# Tuning a helical minibinder for a flavin mononucleotide-binding protein

The starting design is an 89-residue minibinder that lays its first and third helices against the target, a flavin mononucleotide-binding protein. All structures and binding effects here are model predictions, not experimental findings.

Target sequence: MTDLTTSAIERVLRNNYLGHLAYLWQGKPYLIPITYYFDPADNTIVSYTSDGHKINAMRNNNSVTVQVEEIQSMFNWESAMVHGTFEELEGNIAKQKLHLFTEGVKSIIRRKERREVEFINEFSSKLYERGNPIVYQVKILEISGKRRET

Starting design: NEKIEEAYEIIIKSLDIIIELLDNPDLTPEQRRKKRRRLDQYLDQVQELVEEVEEEGDEELEGVVETLKRLMHMVRFLMAYIYRNEDNQ

Modelled complex:
């Protein structure tokens, strides 16, 4: 295994829209699946959630981690990790970022899923669908990544 | 798999409608309701396609099925956001 370069980490973030978010509540780490969009112009990750436990946790402690991966096989994969701060968005900024998110995810789907899909990750998704919709972003502080190639 | 390709195309069409709703604040309530109905129809179509693929039992497609389910959830969230002031009807 070797470290990813910054450009390779950003490529992993840019080419995907599925990942995981880690947050802290009362000293415990929690990990949930998210749909996201990497905004390179602002160096942020845009996502959404419903109102509830996880949003209250992130309002209380804004330190979060996002992980994104591309897995072709056990012997060929890349993983990106982002440390940053949670920021809840409101008003016109939330609308602007959600527009960017929607356009971005659509573009990735057209490019990635129209081409023959050679490899597919399984995710277990048990997301809350209740509560008020909240748009947020992660302001990126640090990035790192690992790869395996044989 | 043609069902998977069709499901992704319907998701893209749904996102096109979402973008149109975000870009056009001057749509009438009737126009917004028609687009909401079309989005509901699209989600039903994707659901049916996903169920058909699941019934085929191809283990190689389990990851794609899960991805489509997450995209359906995303579309539902975007609809909830867009129509948040209209849930009283």
């Amino acid at each position: 295994m070797t470290d990813l370069t910054t450009s390779a980490i950003e490529r992993v973030l840019r080419n995907n829209y599925l990942g995981h978010l880690a947050y802290l509540w009362q000293g415990k780490p929690y990990l949930i699946p998210i749909t996201y969009y990497f905004d390179p112009a602002d160096n942020t990750i845009v996502s959404y959630t419903s109102d509830g436990h996880k949003i209250n946790a992130m309002r209380n402690n804004n330190s979060v981690t996002v992980q994104v991966e591309e897995i072709q096989s056990m012997f060929n994969w890349e993983s990106a990790m982002v440390h940053g701060t949670f920021e809840e968005l409101e008003g016109n900024i939330a609308k602007q970022k959600l527009h960017l998110f929607t356009e971005g995810v659509k573009s990735i789907i057209r490019r990635k899923e129209r081409r023959e899909v050679e490899f597919i990750n399984e995710f277990s998704s048990k997301l809350y669908e209740r509560g008020n919709p909240i748009v947020y972003q992660v302001k990126i502080l640090e990035i790192s990544g690992k790869r395996r190639e044989t | 798999n043609e069902k998977i390709e069709e499901a992704y195309e319907i998701i893209i069409k749904s996102l096109d409608i979402i973008i149109e709703l975000l870009d056009n604040p001057d749509l009438t309530p009737e126009q917004r309701r028609k687009k909401r109905r079309r989005l509901d129809q699209y989600l039903d179509q994707v659901q049916e396609l996903v169920e058909e693929v699941e019934e085929e039992g191809d283990e190689e497609l389990e990851g794609v099925v899960e991805t489509l389910k997450r995209l359906m959830h995303m579309v539902r969230f975007l609809m909830a956001y867009i129509y948040r002031n209209e849930d009283n009807q």

Binder helix 1 runs along a target helix, with I12, L15, I18, I19 and L22 against the stretch from the target's K95 to R110. On binder helix 3, L71, M74, F77, L78 and Y81 meet a largely hydrophobic surface that includes the target's Y17, Y48, L98, F101 and P133.

Each design adds two binder mutations to the current lead, which at first is the starting design.

## E60->R and E62->R

Is the design with E60->R and E62->R predicted to bind more strongly than the current lead? Yes, and it becomes the lead.

Neither glutamate, early in helix 3, has a steady target contact, and the arginines only graze the target's V117 and F119. Contacts therefore explain little. Reversing both charges may suit a region near the target's acidic E118 and E122.

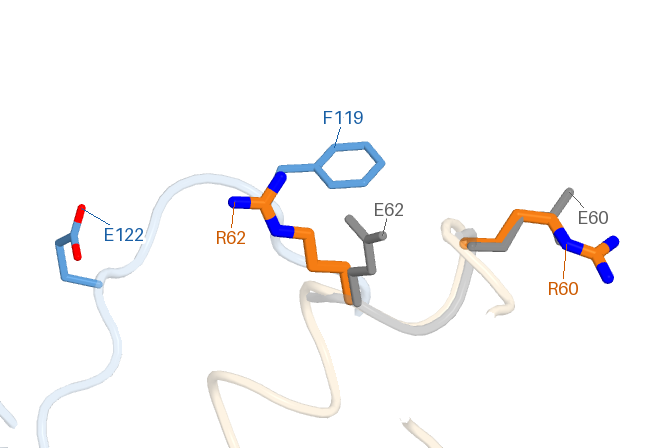
E60->R and E62->R near the target's F119 and E122, with old side chains gray, new ones orange and target residues blue. Here and below, any dashes link polar atoms that lie close in one sampled model; the text follows the consensus of the predictions, so the two can differ.

## R70->H and L71->F

By the model's estimate, do R70->H and L71->F strengthen, weaken or preserve binding? They strengthen it, by this estimate, and both are carried forward.

On helix 3, H70 keeps the arginine's contact with the target's L18, adds I120, and hydrogen-bonds to T35 in place of the I34 backbone. F71 adds the target's V105 to Y17 and I109. The rings may fill this surface better, although binder T67 loses its packing and neither mutation can take sole credit.

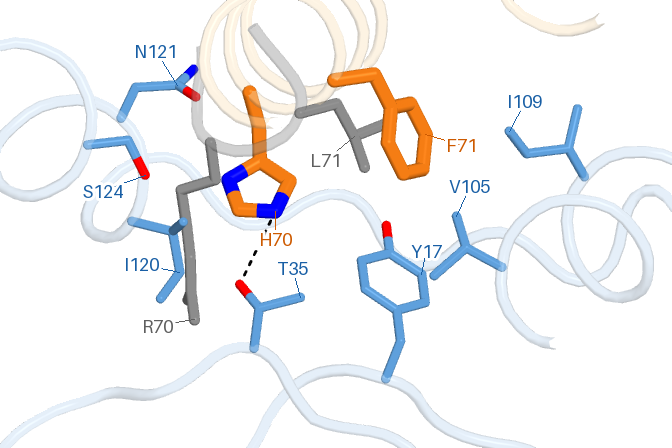
R70->H and L71->F among the target's Y17, T35, V105, I109 and I120.

## I12->V and H73->N

Do I12->V and H73->N bring a predicted gain in affinity? No, computed affinity is about unchanged, and the lead stands.

The shorter valine on helix 1 keeps the target's K106 and R110 but lets go of I109. On helix 3, position 73 shifts from the target's S125 to Y128. Binder R62 gains a salt bridge to the target's E122, while H70 loses I120. These small changes may cancel.

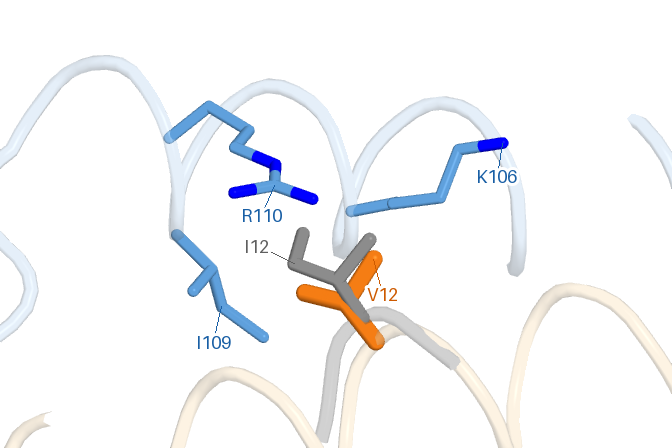
I12->V beside the target's K106, I109 and R110.

## Y8->M and L15->N

Is the design with Y8->M and L15->N expected to bind worse than the current lead? Yes, it is predicted to be worse, so both are dropped.

On helix 1, M8 retains the target's I109 and trades R114 for E113 and F119. N15 touches the target's T102 and K106 just as leucine does, but puts a polar amide in a hydrophobic spot. Shielding that amide from water is a plausible cost, though losing the ring at position 8 could also matter.

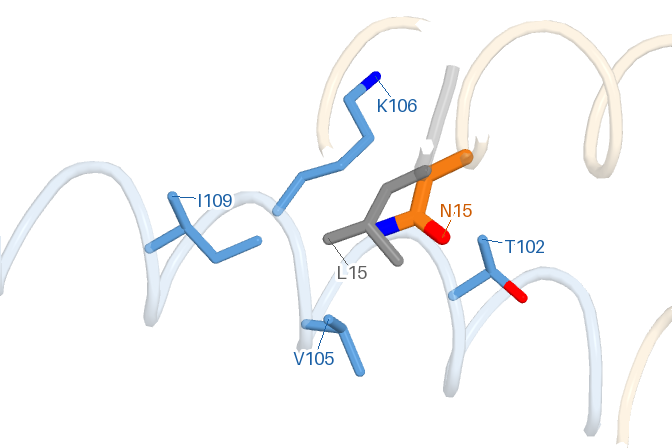
L15->N facing the target's T102, V105, K106 and I109.

## E2->P and Y8->F

In what direction, if any, do E2->P and Y8->F move predicted binding? It stays put, and so does the lead.

Position 2 has no steady target contact either way, and proline is usually tolerated at the start of a helix. F8 still rests on the target's I109, with E113 replacing R114 as its other neighbor. The tyrosine hydroxyl appears dispensable.

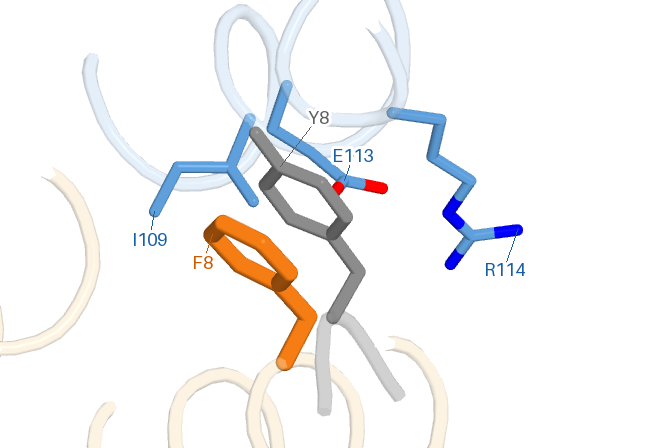
Y8->F next to the target's I109, E113 and R114.

## I12->V and I19->L

Is this binder improved by I12->V and I19->L? It appears not: predicted binding hardly changes, and neither is kept.

This time V12 holds the target's K106 and I109 and gives up R110. Farther along helix 1, L19 keeps the target's T102 and E103 and adds H99. Both mutations preserve a branched hydrophobic side chain, which may be all these positions need.

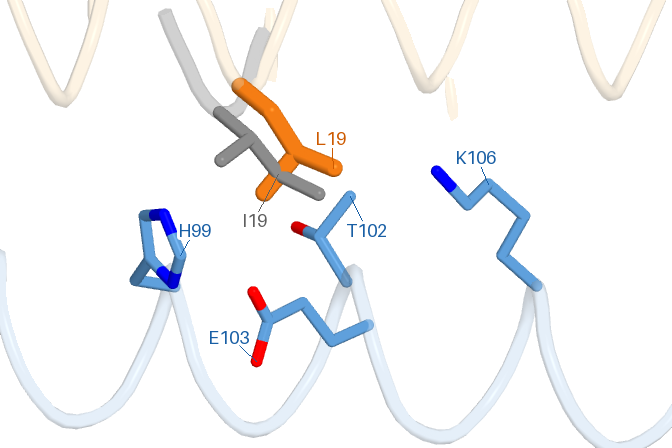
I19->L against the target's H99, T102, E103 and K106.

## F71->L and H73->N

Do F71->L and H73->N give a stronger predicted binder than the current lead? Yes, stronger, and this design takes over.

Restoring leucine gives up the target's V105 but keeps Y17 and I109, while N73 only brushes S125. Elsewhere, binder R76 settles on the target's Y128 and binder D23 on H99. Those gains may help, but the mutated residues' own contacts do not explain the result.

H73->N makes no net difference alongside I12->V, so its effect may depend on context. The phenylalanine at 71 is evidently not essential.

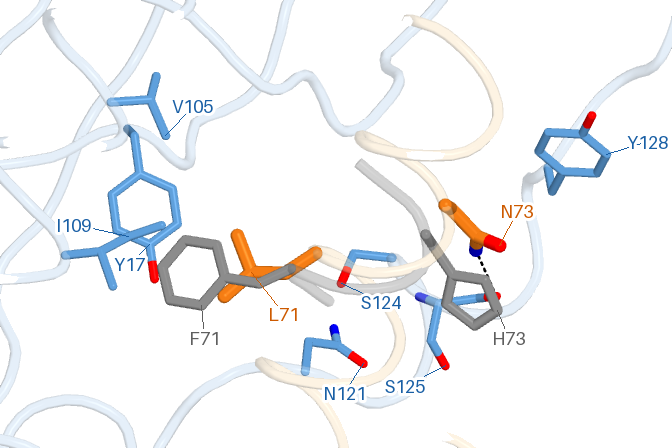
F71->L and H73->N with the target's Y17, V105, I109, S125 and Y128.

## I19->L and E55->A

What is the best estimate for I19->L with E55->A: stronger, weaker or preserved binding? Preserved, by the model's estimate, so the lead is unchanged.

L19 keeps the target's T102, E103 and K106 and again reaches H99. Position 55, on helix 2, has no steady target contact as either residue. An extra contact need not bring a predicted gain.

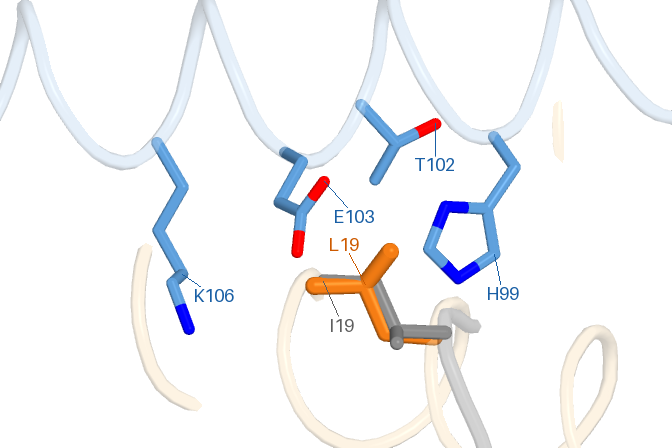
I19->L alongside the target's H99, T102, E103 and K106.

## L61->D and E66->Q

Are L61->D and E66->Q predicted to raise affinity? No, it is computed to stay about the same, and neither is adopted.

Both lie on helix 3, where position 61 makes no steady target contact before or after. E66 sits near the target's like-charged E122, whereas neutral Q66 just skims F119. Removing a repulsion sounds helpful, but it may be a weak one, or the new aspartate may offset the benefit.

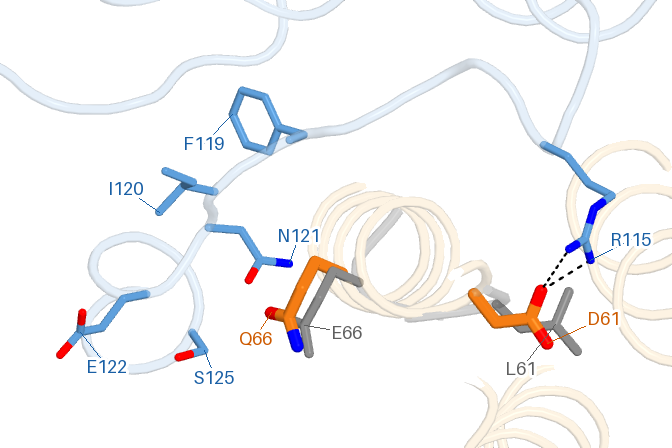
L61->D and E66->Q near the target's R115, F119, E122 and S125.

## I19->L and E66->Q

Do I19->L and E66->Q make a worse predicted binder than the current lead? No, an equivalent one, and the lead remains.

L19 once more adds the target's H99, and Q66 lightly touches E122 and F123. Even without the aspartate at 61, neutralizing position 66 shows no benefit, which suggests that the repulsion costs little.

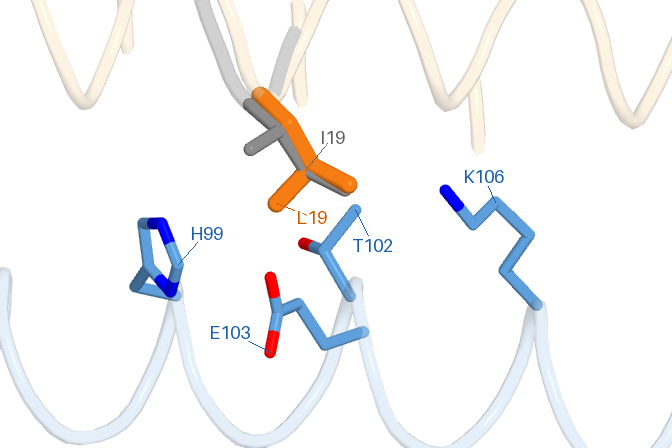
I19->L with the target's H99, T102, E103 and K106.

## L22->R and R62->K

Which way, if at all, do L22->R and R62->K move predicted binding? Sharply downward, and both are discarded.

Near the end of helix 1, L22 rests on the target's H99. R22 keeps that contact and hydrogen-bonds to the K95 backbone, but brings positive charge beside a lysine. Binder Y8, I18 and D23 also lose their packing on I109, packing on T102 and hydrogen bond to H99, respectively.

Position 62 stays positive and has no steady target contact, so the likelier cause is R22 unsettling helix 1.

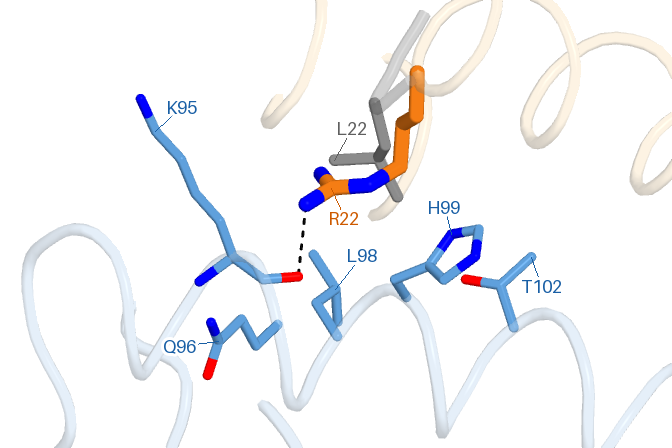
L22->R among the target's K95, Q96, L98, H99 and T102.

## I11->F and N73->R

Do I11->F and N73->R improve the binder? It appears not: predicted binding worsens, and the lead holds.

Both larger side chains make firmer contact, F11 on helix 1 with the target's I109 and R73 on helix 3 with S125. However, binder R76 loses the target's Y128. A second arginine one turn away may displace it, although crowding by F11 is also possible.

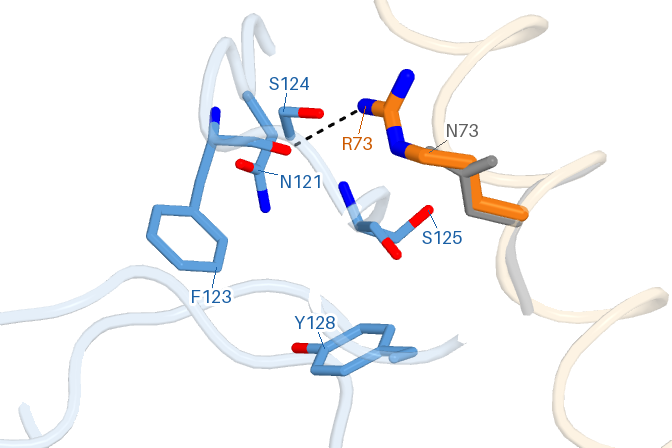
N73->R beside the target's N121, S124, S125 and Y128.

## E5->M and L78->I

Is the design with E5->M and L78->I a stronger predicted binder than the current lead? No, it is equivalent and is set aside.

M5, early in helix 1, gives up a salt bridge to the target's R114 and scarcely meets E113. On helix 3, I78 keeps the target's L98 and adds F101. Binder E66 and T67 also gain hydrogen bonds. Either the salt bridge matters little or these gains compensate.

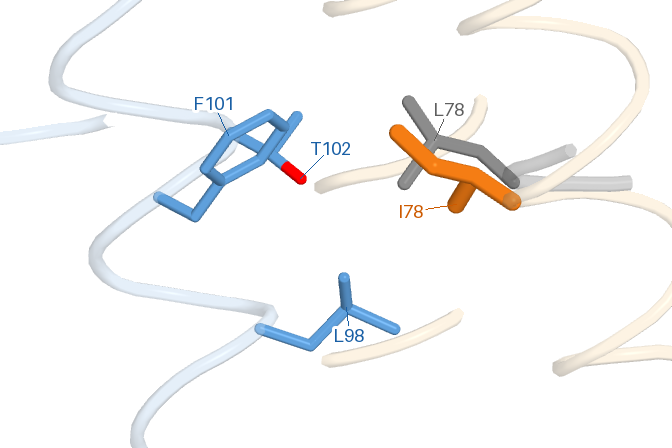
L78->I facing the target's L98, F101 and T102.

## N73->T and L78->M

Would you estimate that N73->T and L78->M strengthen, weaken or preserve binding? They weaken it greatly, by the model's estimate, so neither is retained.

T73 makes only glancing contact with the target's Y48, and binder R76 again loses Y128. M78 leaves the target's L98 for F101 and T102. Since leucine and isoleucine both hold L98, that contact may matter. Threonine is also a relatively poor helix former, so either mutation could be responsible.

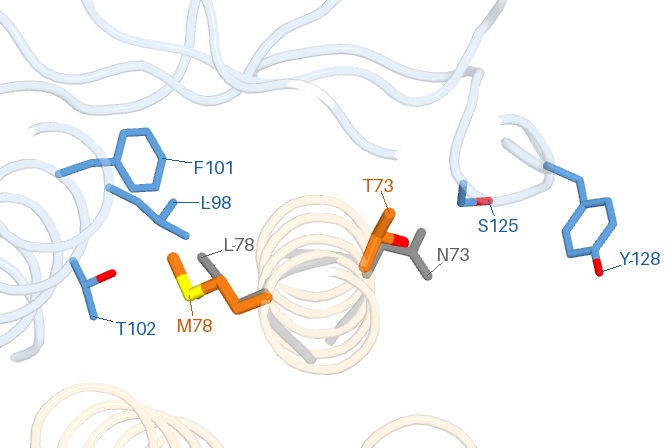
N73->T and L78->M with the target's L98, F101, T102, S125 and Y128.

## K69->E and F77->L

Do K69->E and F77->L give a computed gain in affinity? No, they reduce predicted affinity and are left behind.

On helix 3, F77 lies against the target's Y48 and P133. Leucine keeps Y48 but swaps P133 for E129, although binder A80 picks up P133. A flat ring probably suits tyrosine and proline better. Position 69 has no steady target contact, but its charge reversal could still contribute.

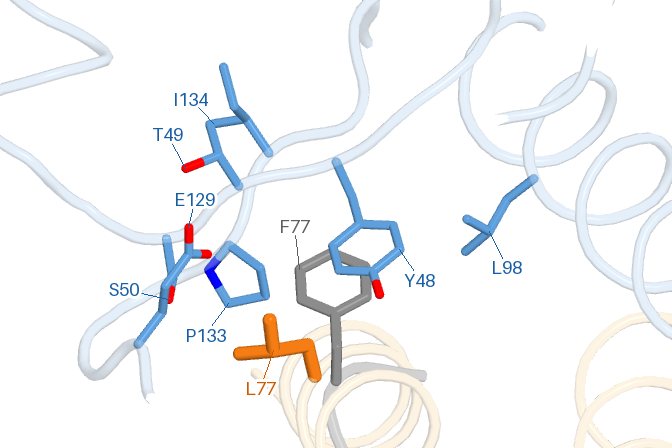
F77->L near the target's Y48, E129 and P133.

## E5->I and L71->Y

Is the design with E5->I and L71->Y predicted to bind worse than the current lead? Yes, worse, and it does not replace the lead.

I5 forfeits the salt bridge to the target's R114, a loss tolerated in the design with M5. Y71 keeps the target's Y17 and I109, adds V105 and hydrogen-bonds to Y17. Meanwhile, binder I18, D23 and M74 lose packing on T102, H99 and Y48, respectively. Phenylalanine fits here in an earlier lead, so the added hydroxyl may shift the fit, though I5 cannot be cleared.

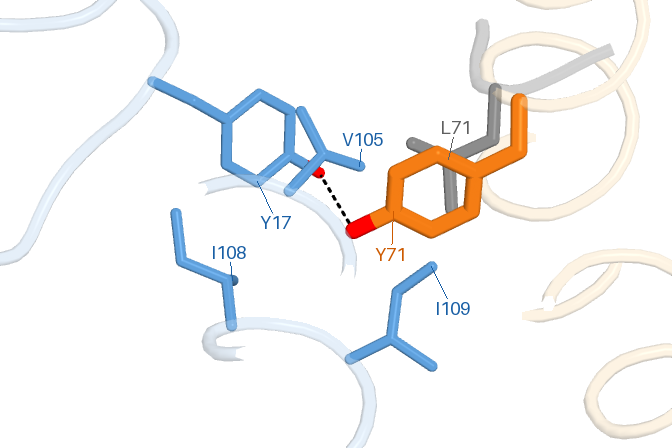
L71->Y among the target's Y17, V105, I108 and I109.

## What this target wants from a binder

The best design overall carries E60->R, E62->R, R70->H and H73->N, with position 71 back at leucine. It is predicted to bind far better than the start, with a confidently modelled interface. None of the four new residues makes a firm target contact in the final model, so their effects may be indirect.

Final design: NEKIEEAYEIIIKSLDIIIELLDNPDLTPEQRRKKRRRLDQYLDQVQELVEEVEEEGDERLRGVVETLKHLMNMVRFLMAYIYRNEDNQ

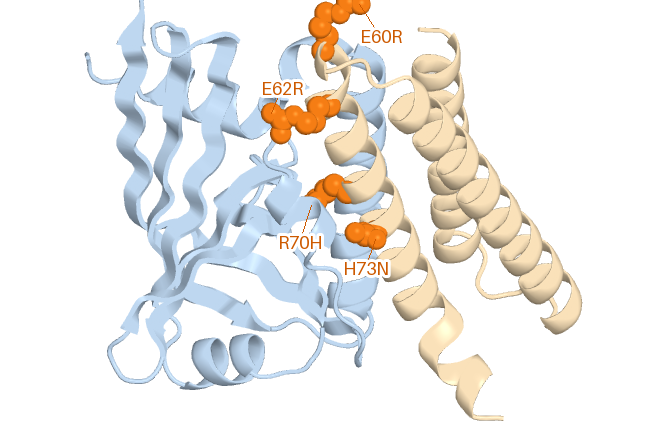
The final complex, with the target pale blue, the binder pale orange and side chains that differ from the start as orange spheres.

The predictions favor keeping two largely hydrophobic binder faces. On helix 1, that means an aromatic at 8 and branched hydrophobic residues at 12, 15, 18, 19 and 22, with D16 and D23 pairing with the target's K106 and H99. Phenylalanine at 8, valine at 12 and leucine at 19 appear tolerated.

On helix 3, they favor leucine at 71, a ring at 77 for the target's Y48 and P133, and leucine or isoleucine at 78 for its L98. Binder M74 and Y81 pack throughout the final hydrophobic face but are untested. Around it, the favored combination is arginines at 60 and 62, H70, N73, and R76 resting on the target's Y128.

The predictions argue against polar or charged replacements at binder positions 15 and 22, tyrosine at 71, arginine or threonine at 73, leucine at 77 and methionine at 78. Each is seen only alongside a second mutation, so these warnings remain inferences.